A binder for this site on spider (Araneidae) prefoldin subunit 2 had to meet two kinds of chemistry at once. The edge of a β-strand offered backbone groups for hydrogen bonding, while the neighbouring helical surface mixed nonpolar side chains, which tend to favor burial, with acidic ones, which need water or a polar partner. All structures and outcomes were computed rather than measured, each effect coming from a comparison of scores for predicted interfaces.

Target sequence: MSSDNRNYSRQEVKKKFELLRQTQRQLYAEMANAEVQLSDYREVLWALKNSDPAAKCFYSQPGVLVQRTVEEIFPIVVLDKEKLENEIEKLRLRIEEKSREVEQFRATFNIQFLSEEQSQAI

Starting binder, a 75-residue miniprotein: MRAQVLLLPPGFDEEVVEELARFIERMDDEELTHEFFRLFRRVQRRYPLDPEEFAEAMESGDIEGFIERLERRAR

Predicted starting complex, target first:
């Protein structure tokens, strides 16, 4: 690790760190969006669970609006929620990996962090 | 895929349901449809939707005004 300082200019170190931080911010943004989607699924499932199975719903897909009953649509929404939960778990692992990479890089090259709030404000 | 499901309120007759379907299809935008469904669900949860109020908005063409009223009620 200390030999890496000899092999890289300060500009190269800063550039690589900025790229790592950019990737980290992108992953957090993806996670936040996915969590909003998961909240929507939970709200939909709660409403369907508390409704008459024969009640009618609109179900929208790209270019298609379909009328279905609650009992027809419930398993579809459950499966879609499960797919999203799997995506969220994959994102969580990528965030953990990238965060460790950022911290190891910072510690190796003694880079002073900007405030985390400043990084997330935008 | 986003959760794009809208539970139809009791009391909406076939004519009102058809008008709502046409309104949603005219959006032709996945994100806009999603936000409309989300807003509609929040309003339904808090307040019974009046089928006559919705039908009047569709007939008058004042859908933006109807959406704005829904947004205020959802707060």
């Amino acid at each position: 690790m200390s030999s890496d300082n000899r092999n890289y200019s300060r500009q190269e170190v800063k550039k690589k760190f900025e790229l790592l931080r950019q990737t980290q911010r992108q992953l957090y943004a993806e996670m936040a969006n996915a969590e909003v989607q998961l909240s929507d699924y939970r709200e939909v499932l709660w409403a369907l669970k508390n409704s008459d199975p024969a009640a009618k719903c609109f179900y929208s897909q790209p270019g298609v609006l379909v009328q279905r009953t609650v009992e027809e649509i419930f398993p579809i929404v459950v499966l879609d929620k499960e797919k999203l939960e799997n995506e969220i778990e994959k994102l969580r692992l990528r965030i953990e990996e990238k965060s460790r990479e950022v911290e190891q890089f910072r510690a190796t090259f003694n880079i002073q962090f900007l405030s985390e709030e400043q990084s997330q404000a935008i | 895929m986003r959760a794009q499901v809208l539970l139809l309120p009791p009391g909406f007759d076939e004519e009102v349901v058809e008008e709502l379907a046409r309104f949603i299809e005219r959006m032709d935008d996945e994100e806009l449809t999603h936000e409309f469904f989300r807003l509609f669900r929040r309003v339904q949860r808090r307040y019974p939707l009046d089928p006559e109020e919705f039908a009047e908005a569709m007939e008058s063409g004042d859908i933006e005004g109807f959406i704005e009223r829904l947004e205020r009620r959802a707060r």

In the starting model, binder residues 4, 6 and 8 formed backbone hydrogen bonds with target S60, F58 and K56, respectively. The binder's first helix lay against target F58 and L65, and its second reached target D40, V44 and S60. A script chose the edits and applied them to the parent, meaning the best design at that point.

## Candidate 1

The edit V to A at position 17 left the score essentially unchanged. In the binder's first helix, V17 had rested against target F58, whereas alanine only grazed F58 and Q67. Binder R2 also gained a backbone hydrogen bond to target Y41. The valine contact therefore seemed dispensable, but removing it brought no advantage, and the starting design remained the parent.

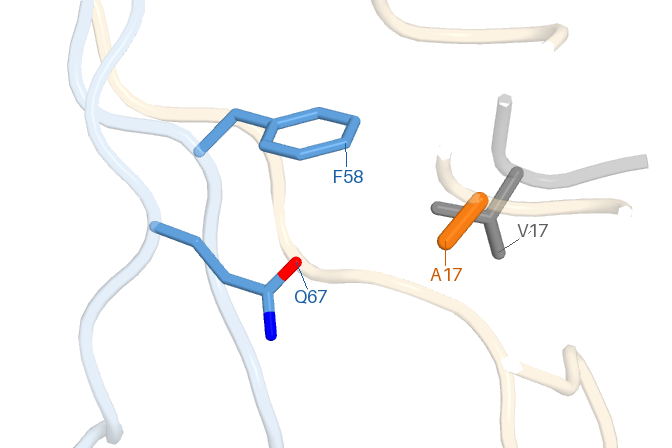
V to A at position 17 is shown near target F58 and Q67, with the old side chain gray, the new one orange and target residues blue. Only one of the repeated predictions is pictured each time, with dashes for its possible hydrogen bonds; a bond that most other predictions lack is treated as absent in the text.

## Candidate 2

With L to F at position 20 and R to E at position 45, the candidate scored far below the parent. Binder L20 had contacted target F58 from the first helix, while R45, in the second, had only brushed target W46. No reliable complex was predicted. Either crowding by the new ring or the charge reversal could have been responsible, and both edits were discarded.

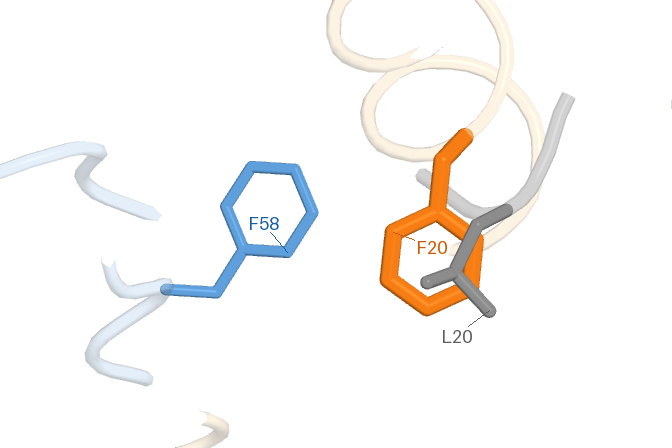
L to F at position 20 is shown with target F58.

## Candidate 3

Combining L to A at position 6 with L to I at position 8 was predicted to improve binding. In the binder's strand, A6 kept the backbone hydrogen bond to target F58 but gave up leucine's side-chain contact with it. Just beyond the strand, I8 preserved the backbone bond to target K56 and the packing against K56, C57, F58 and Q67.

Nearby, binder F37 gained contact with target F58, binder L7 reached target C57, and binder V5 exchanged target C57 for I73. A smaller residue at position 6 may have let its neighbours settle around the target's ring, although neither edit was tested alone. This candidate became the parent.

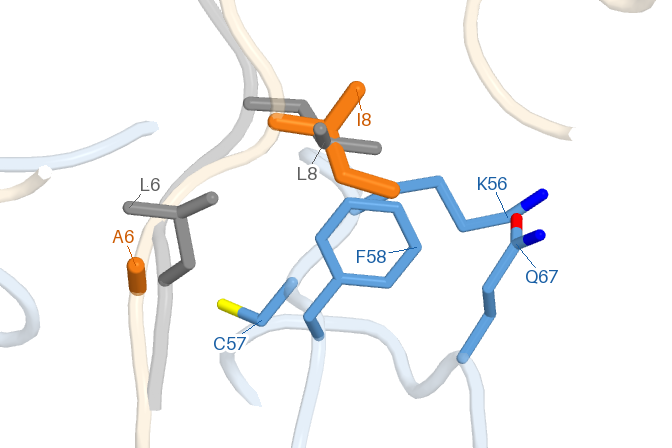
L to A at position 6 and L to I at position 8 are shown with target K56, C57, F58 and Q67.

## Candidate 4

The edit E to F at position 25 was markedly inferior by the score. Binder E25, in the first helix, had lain against target L65. An aromatic ring might seem a natural partner for leucine, yet the model could no longer place the binder with confidence. The old contact did not explain so large an effect, and glutamate was retained.

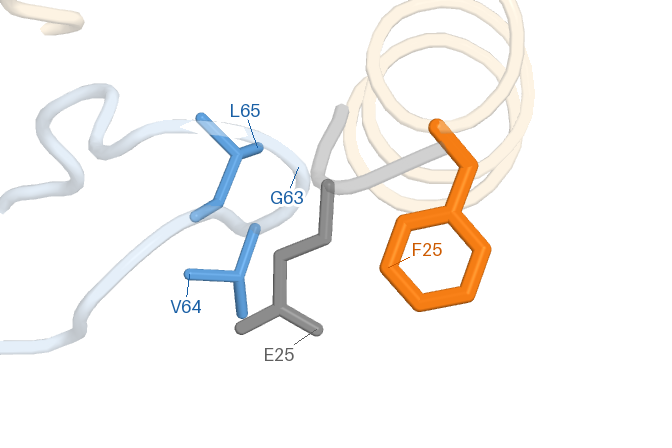
E to F at position 25 is shown with target G63, V64 and L65.

## Candidate 5

Together, F to H at position 37 and R to K at position 41 were predicted to impair binding severely. Both lay in the binder's second helix, where F37 had covered target F58, S60 and L65, and R41 had formed a salt bridge with target D40 while leaning on V44. The candidate had no dependable docking geometry and was set aside. Histidine is more polar than phenylalanine, and lysine keeps the charge but lacks arginine's broad hydrogen-bonding group, so either could have mattered.

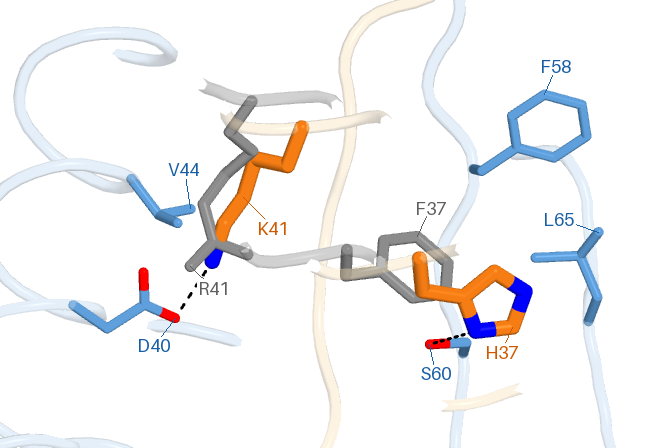
F to H at position 37 and R to K at position 41 are shown with target D40, V44, F58, S60 and L65.

## Candidate 6

A single edit, F to M at position 37, scored below the parent. Methionine made only glancing contact with target F58, S60 and L65, where phenylalanine had packed. Binder R38 also lost its packing against target D40, although binder V5 regained target C57. The result suggested that nonpolar character was insufficient here and that the flat, rigid ring filled the space better. F37 stayed.

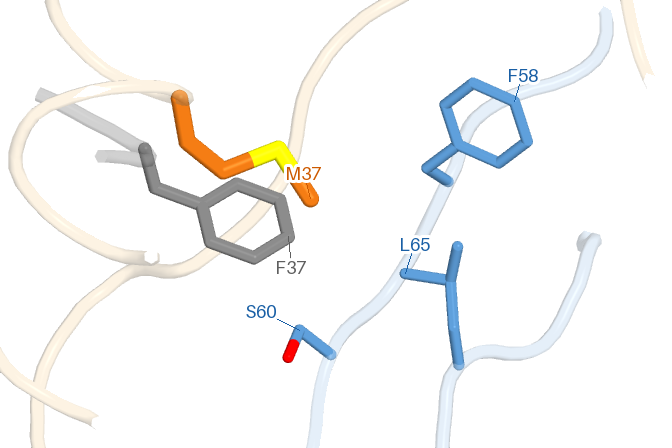
F to M at position 37 is shown with target F58, S60 and L65.

## Candidate 7

Changing R to Y at position 41 put the score far below the parent's, and no credible binding mode emerged. Tyrosine could in principle have covered target V44, as arginine had, but it could not supply the salt bridge to target D40. Given the earlier result with lysine, arginine's shape may have mattered along with its charge. The edit was rejected.

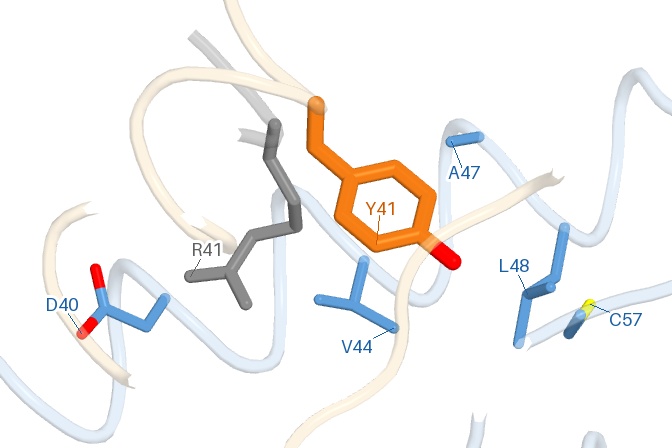
R to Y at position 41 is shown with target D40, V44, A47, L48 and C57.

## Candidate 8

The edit M to N at position 1 was predicted to make little difference to binding. In the parent, this terminal methionine had made a backbone hydrogen bond to target Y41 and touched target K83, L84 and E87. Asparagine kept the bond and lost the packing, which suggested that those peripheral contacts contributed little. The parent was unchanged.

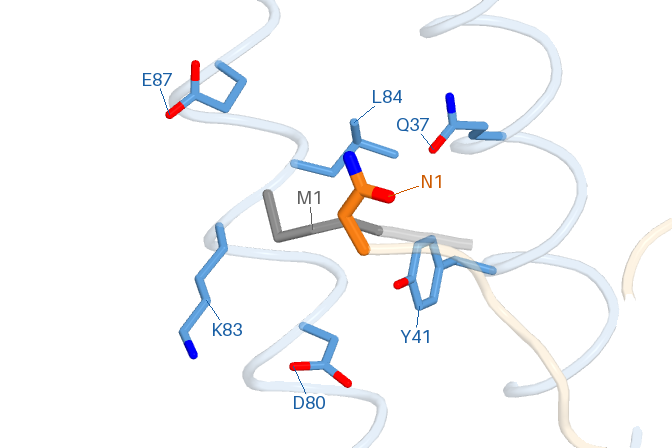
M to N at position 1 is shown with target Q37, Y41, D80, K83, L84 and E87.

## Candidate 9

The pairing of R to Q at position 2 and A to L at position 21 was greatly inferior by the score. Binder R2, in the terminal loop, had only skimmed target Q37 and Y41, whereas A21 had sat against target F58 from the first helix. The candidate's placement was too uncertain to interpret. Leucine may have been too large beside F58, but the lost charge could not be excluded as a cause. Neither edit was kept.

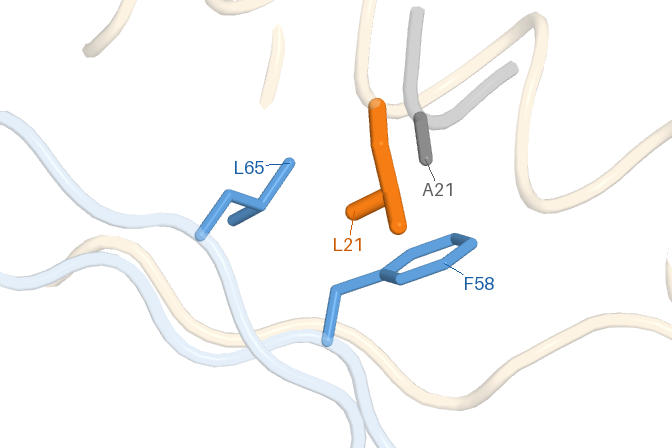
A to L at position 21 is shown with target F58 and L65.

## Candidate 10

R to E at position 2, made with V to L at position 5, was predicted to weaken binding sharply. In the binder's strand, V5 had nestled among target V44, Y59 and I73, while R2 had been marginal to the interface. No trustworthy complex resulted, and both edits were dropped. Leucine is longer than valine and less inclined to form a strand, and glutamate would have added negative charge in the region of target D40. These possibilities were not separated.

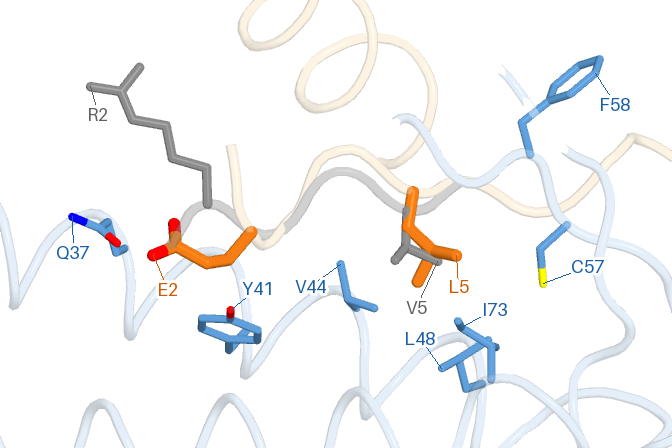
R to E at position 2 and V to L at position 5 are shown with target residues including Q37, Y41, V44 and I73.

## Candidate 11

A candidate carrying F to V at position 37 and R to N at position 38 scored far below the parent. These neighbours in the binder's second helix had served different partners: F37 covered target F58, S60 and L65, and R38 formed a salt bridge with target D40. The model found no convincing arrangement for the variant, which was not kept. Losing both the ring and the charge was a plausible cause, and both replacements also suit helices less well.

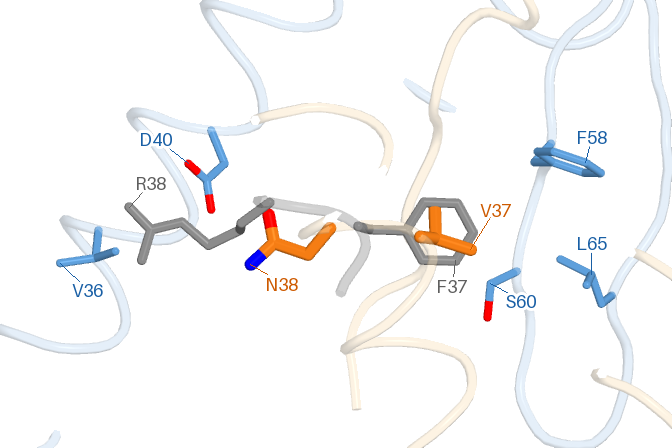
F to V at position 37 and R to N at position 38 are shown with target V36, D40, F58, S60 and L65.

## Candidate 12

The edits L to M at position 7 and A to V at position 21 gave a large predicted loss of binding. Binder M7 kept leucine's contacts with target S51 and C57 and added V70. Binder V21 kept target F58 and added L65, but binder I24 lost its contact with F58. The branched valine may have disturbed the fit of the first helix, although it was not tested alone. Despite the added contacts, the parent stood.

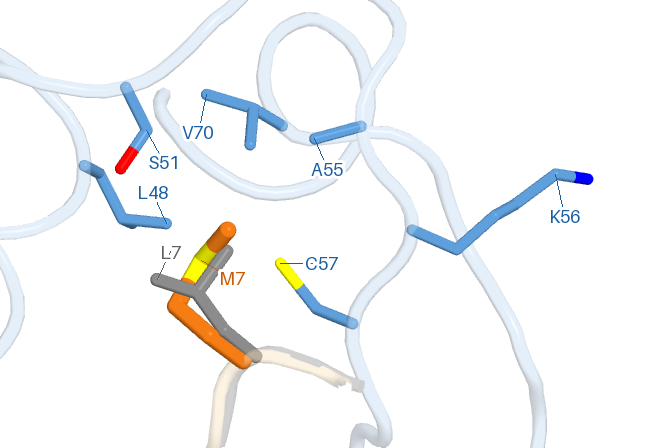
L to M at position 7 is shown with target residues including S51, C57 and V70.

## Candidate 13

With V to M at position 5 and R to H at position 41, the score fell far below the parent's, and the complex was not reliably modelled. Binder V5 and R41 had both contacted target V44, with V5 also meeting target Y59 and I73, and R41 pairing with target D40. Methionine may have overfilled the valine's space, while the shorter, mostly neutral histidine was unlikely to sustain the salt bridge. Both edits were discarded.

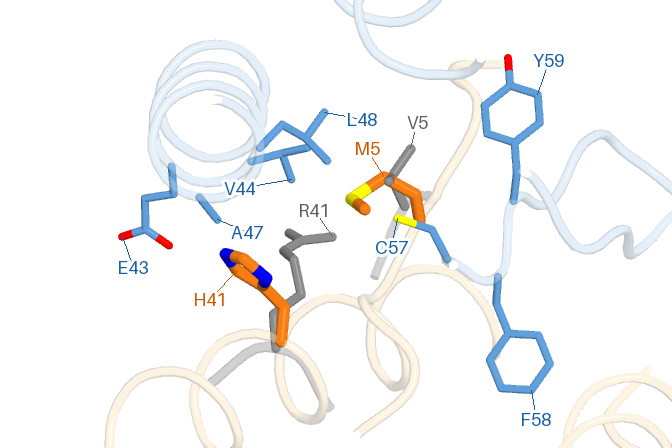
V to M at position 5 and R to H at position 41 are shown with target residues including E43, V44 and Y59.

## Candidate 14

Introducing A to I at position 3 and L to F at position 7 produced a score level with the parent's. Binder I3 added target V44 and V77 to alanine's contacts with D40 and Y41. Binder F7 added target A47 and L48 to leucine's contacts with S51 and C57. Binder M1 and V5 also reached target D80 and C57, respectively. The larger side chains were accommodated, but the contacts did not explain the absence of a gain, and the pair was not adopted.

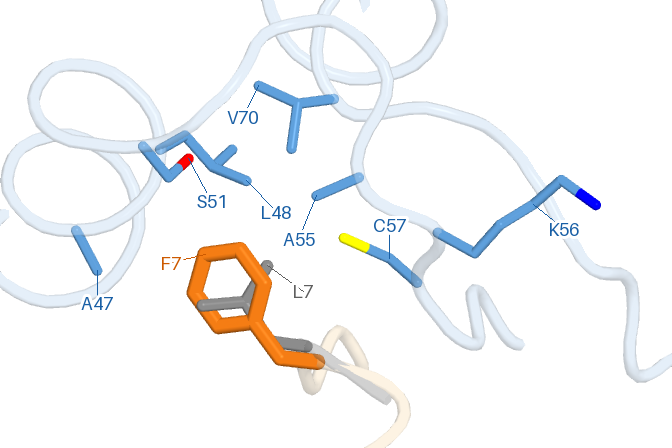
L to F at position 7 is shown with target residues including A47, L48, S51 and C57.

## Candidate 15

A to V at position 3, together with Q to F at position 4, was superior by the score. In the binder's terminal loop, V3 retained target D40 and Y41 and extended to V44. Binder F4 kept the backbone hydrogen bond and packing with target S60, while losing glutamine's additional hydrogen bond to it. Binder M1 gained a backbone bond to target Q37 and contact with D80.

Valine and phenylalanine both favor extended backbones and may have steadied the segment leading into the strand. Their separate contributions were unknown, and both were carried into the new parent.

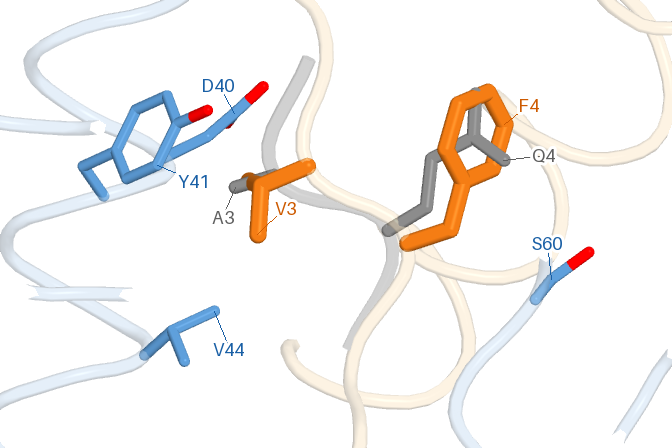
A to V at position 3 and Q to F at position 4 are shown with target D40, Y41, V44 and S60.

## Candidate 16

The edit F to A at position 54 scored above the parent. This position lay in the binder's third helix, and neither residue made a persistent contact with the target. The only change noted at the interface was that binder A21 no longer packed against target F58. The contacts thus left the gain unexplained, although an indirect shift in the binder's helices was possible. This candidate became the parent.

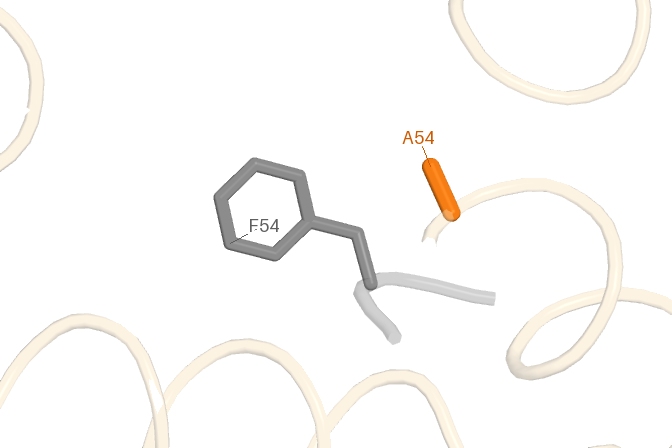
F to A at position 54 is shown, with no target residue close enough to be drawn.

## Candidate 17

Combining M to G at position 1 with A to I at position 6 was predicted to impair binding substantially. Binder G1 lost the backbone hydrogen bond to target Y41 and only grazed Q37 and P62. Binder I6 kept its backbone bond to target F58, but the binder shifted on the target. Binder V3 lost target V44, V5 exchanged target Y59 for L48, and R2 traded its backbone bond to target Q37 for a salt bridge with D40. Either a more flexible terminus or renewed bulk at position 6 could have caused the shift, and neither edit was kept.

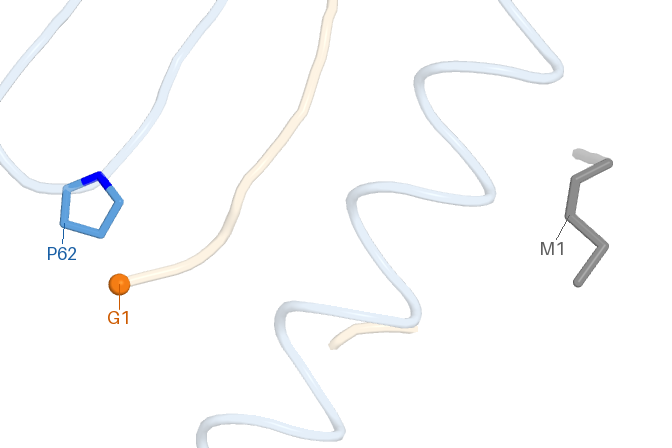
M to G at position 1 is shown near target P62, with the old binder laid onto the new pose.

## Candidate 18

The candidate with L to I at position 7 and H to Y at position 34 was inferior by the score. Binder I7 kept target A47 and gained L48, but lost S51 and C57. In the second helix, Y34 formed a hydrogen bond to target D40, which histidine had scarcely reached in the parent. Meanwhile, binder F40 lost contact with target F58, and binder R41 lost a salt bridge to target E43. The new bond apparently did not offset these losses, and the parent was retained.

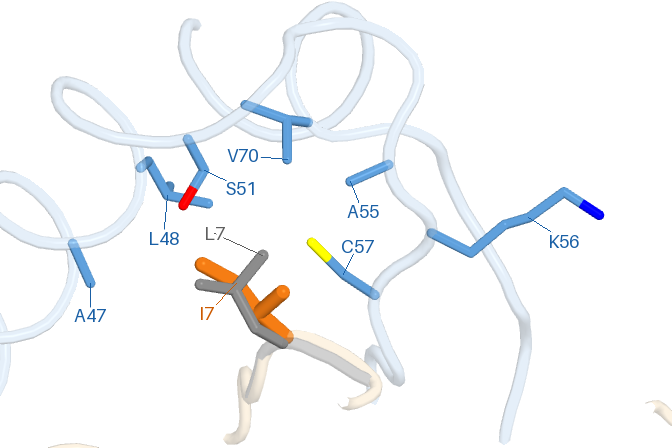
L to I at position 7 is shown with target residues including A47, L48, S51 and C57.

## Candidate 19

R to Q at position 38 and F to K at position 40 together scored far below the parent. In the binder's second helix, R38 had formed a salt bridge with target D40, and F40 had rested on target F58. The variant could not be positioned with any certainty and was rejected. Glutamine removed the charge facing the acid, while lysine put a charge where a nonpolar ring had been, and either might have been costly.

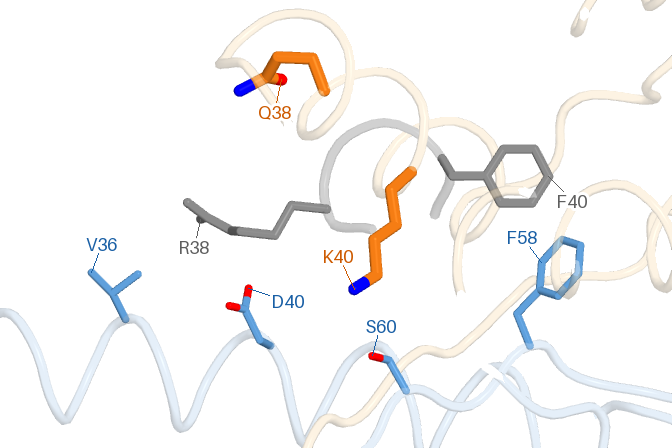
R to Q at position 38 and F to K at position 40 are shown with target V36, D40, F58 and S60, with the variant laid onto the earlier design's pose.

## Final design and preferences of the site

The best design was candidate 16, which scored far above the start and had a confidently predicted interface. It carried A to V at position 3, Q to F at position 4, L to A at position 6, L to I at position 8 and F to A at position 54.

Final binder: MRVFVALIPPGFDEEVVEELARFIERMDDEELTHEFFRLFRRVQRRYPLDPEEAAEAMESGDIEGFIERLERRAR

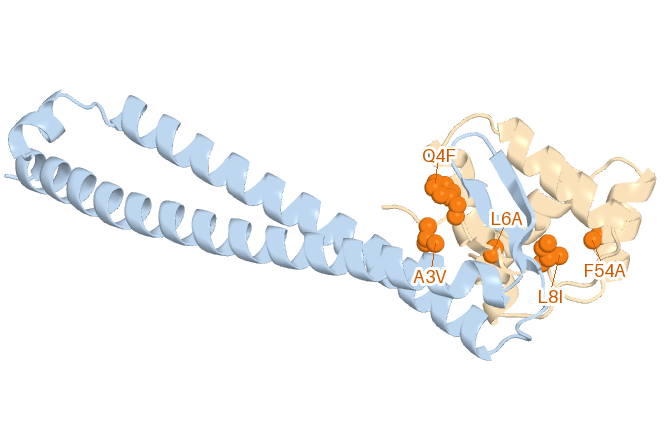
The final complex is shown with the target pale blue, the binder pale orange and the side chains that differ from the start as orange spheres.

The predictions favored a binder that paired its backbone with target S60, F58 and K56 through positions 4, 6 and 8. The preferred side chains there were phenylalanine, a small alanine and isoleucine, each introduced as part of a pair of edits. Between them, compact V5 met target V44, Y59 and I73, and L7 met target A47, S51 and C57, while binder V3 extended the packing over target D40, Y41 and V44.

Target F58 was the nonpolar centre, surrounded by binder I8, V17, L20, I24, F37 and F40, with the aromatic ring at position 37 preferred over methionine. On the acidic side, the predictions favored arginines: binder R38 paired with target D40, R41 with D40 and E43, and R45 with E43. Binder positions 1 and 17 tolerated asparagine and alanine, respectively, and alanine was preferred at position 54, away from the interface.

The clearest edits to avoid, each tested alone, were methionine at binder position 37, tyrosine at 41 and phenylalanine at 25. Paired edits also argued, less directly, against enlarging positions 5, 20 or 21, removing the positive charge at 38, or placing a charge at 40. Overall, the predictions favored preserved strand pairing, a close fit around target F58 and arginines facing the target's acids over simply adding contacts.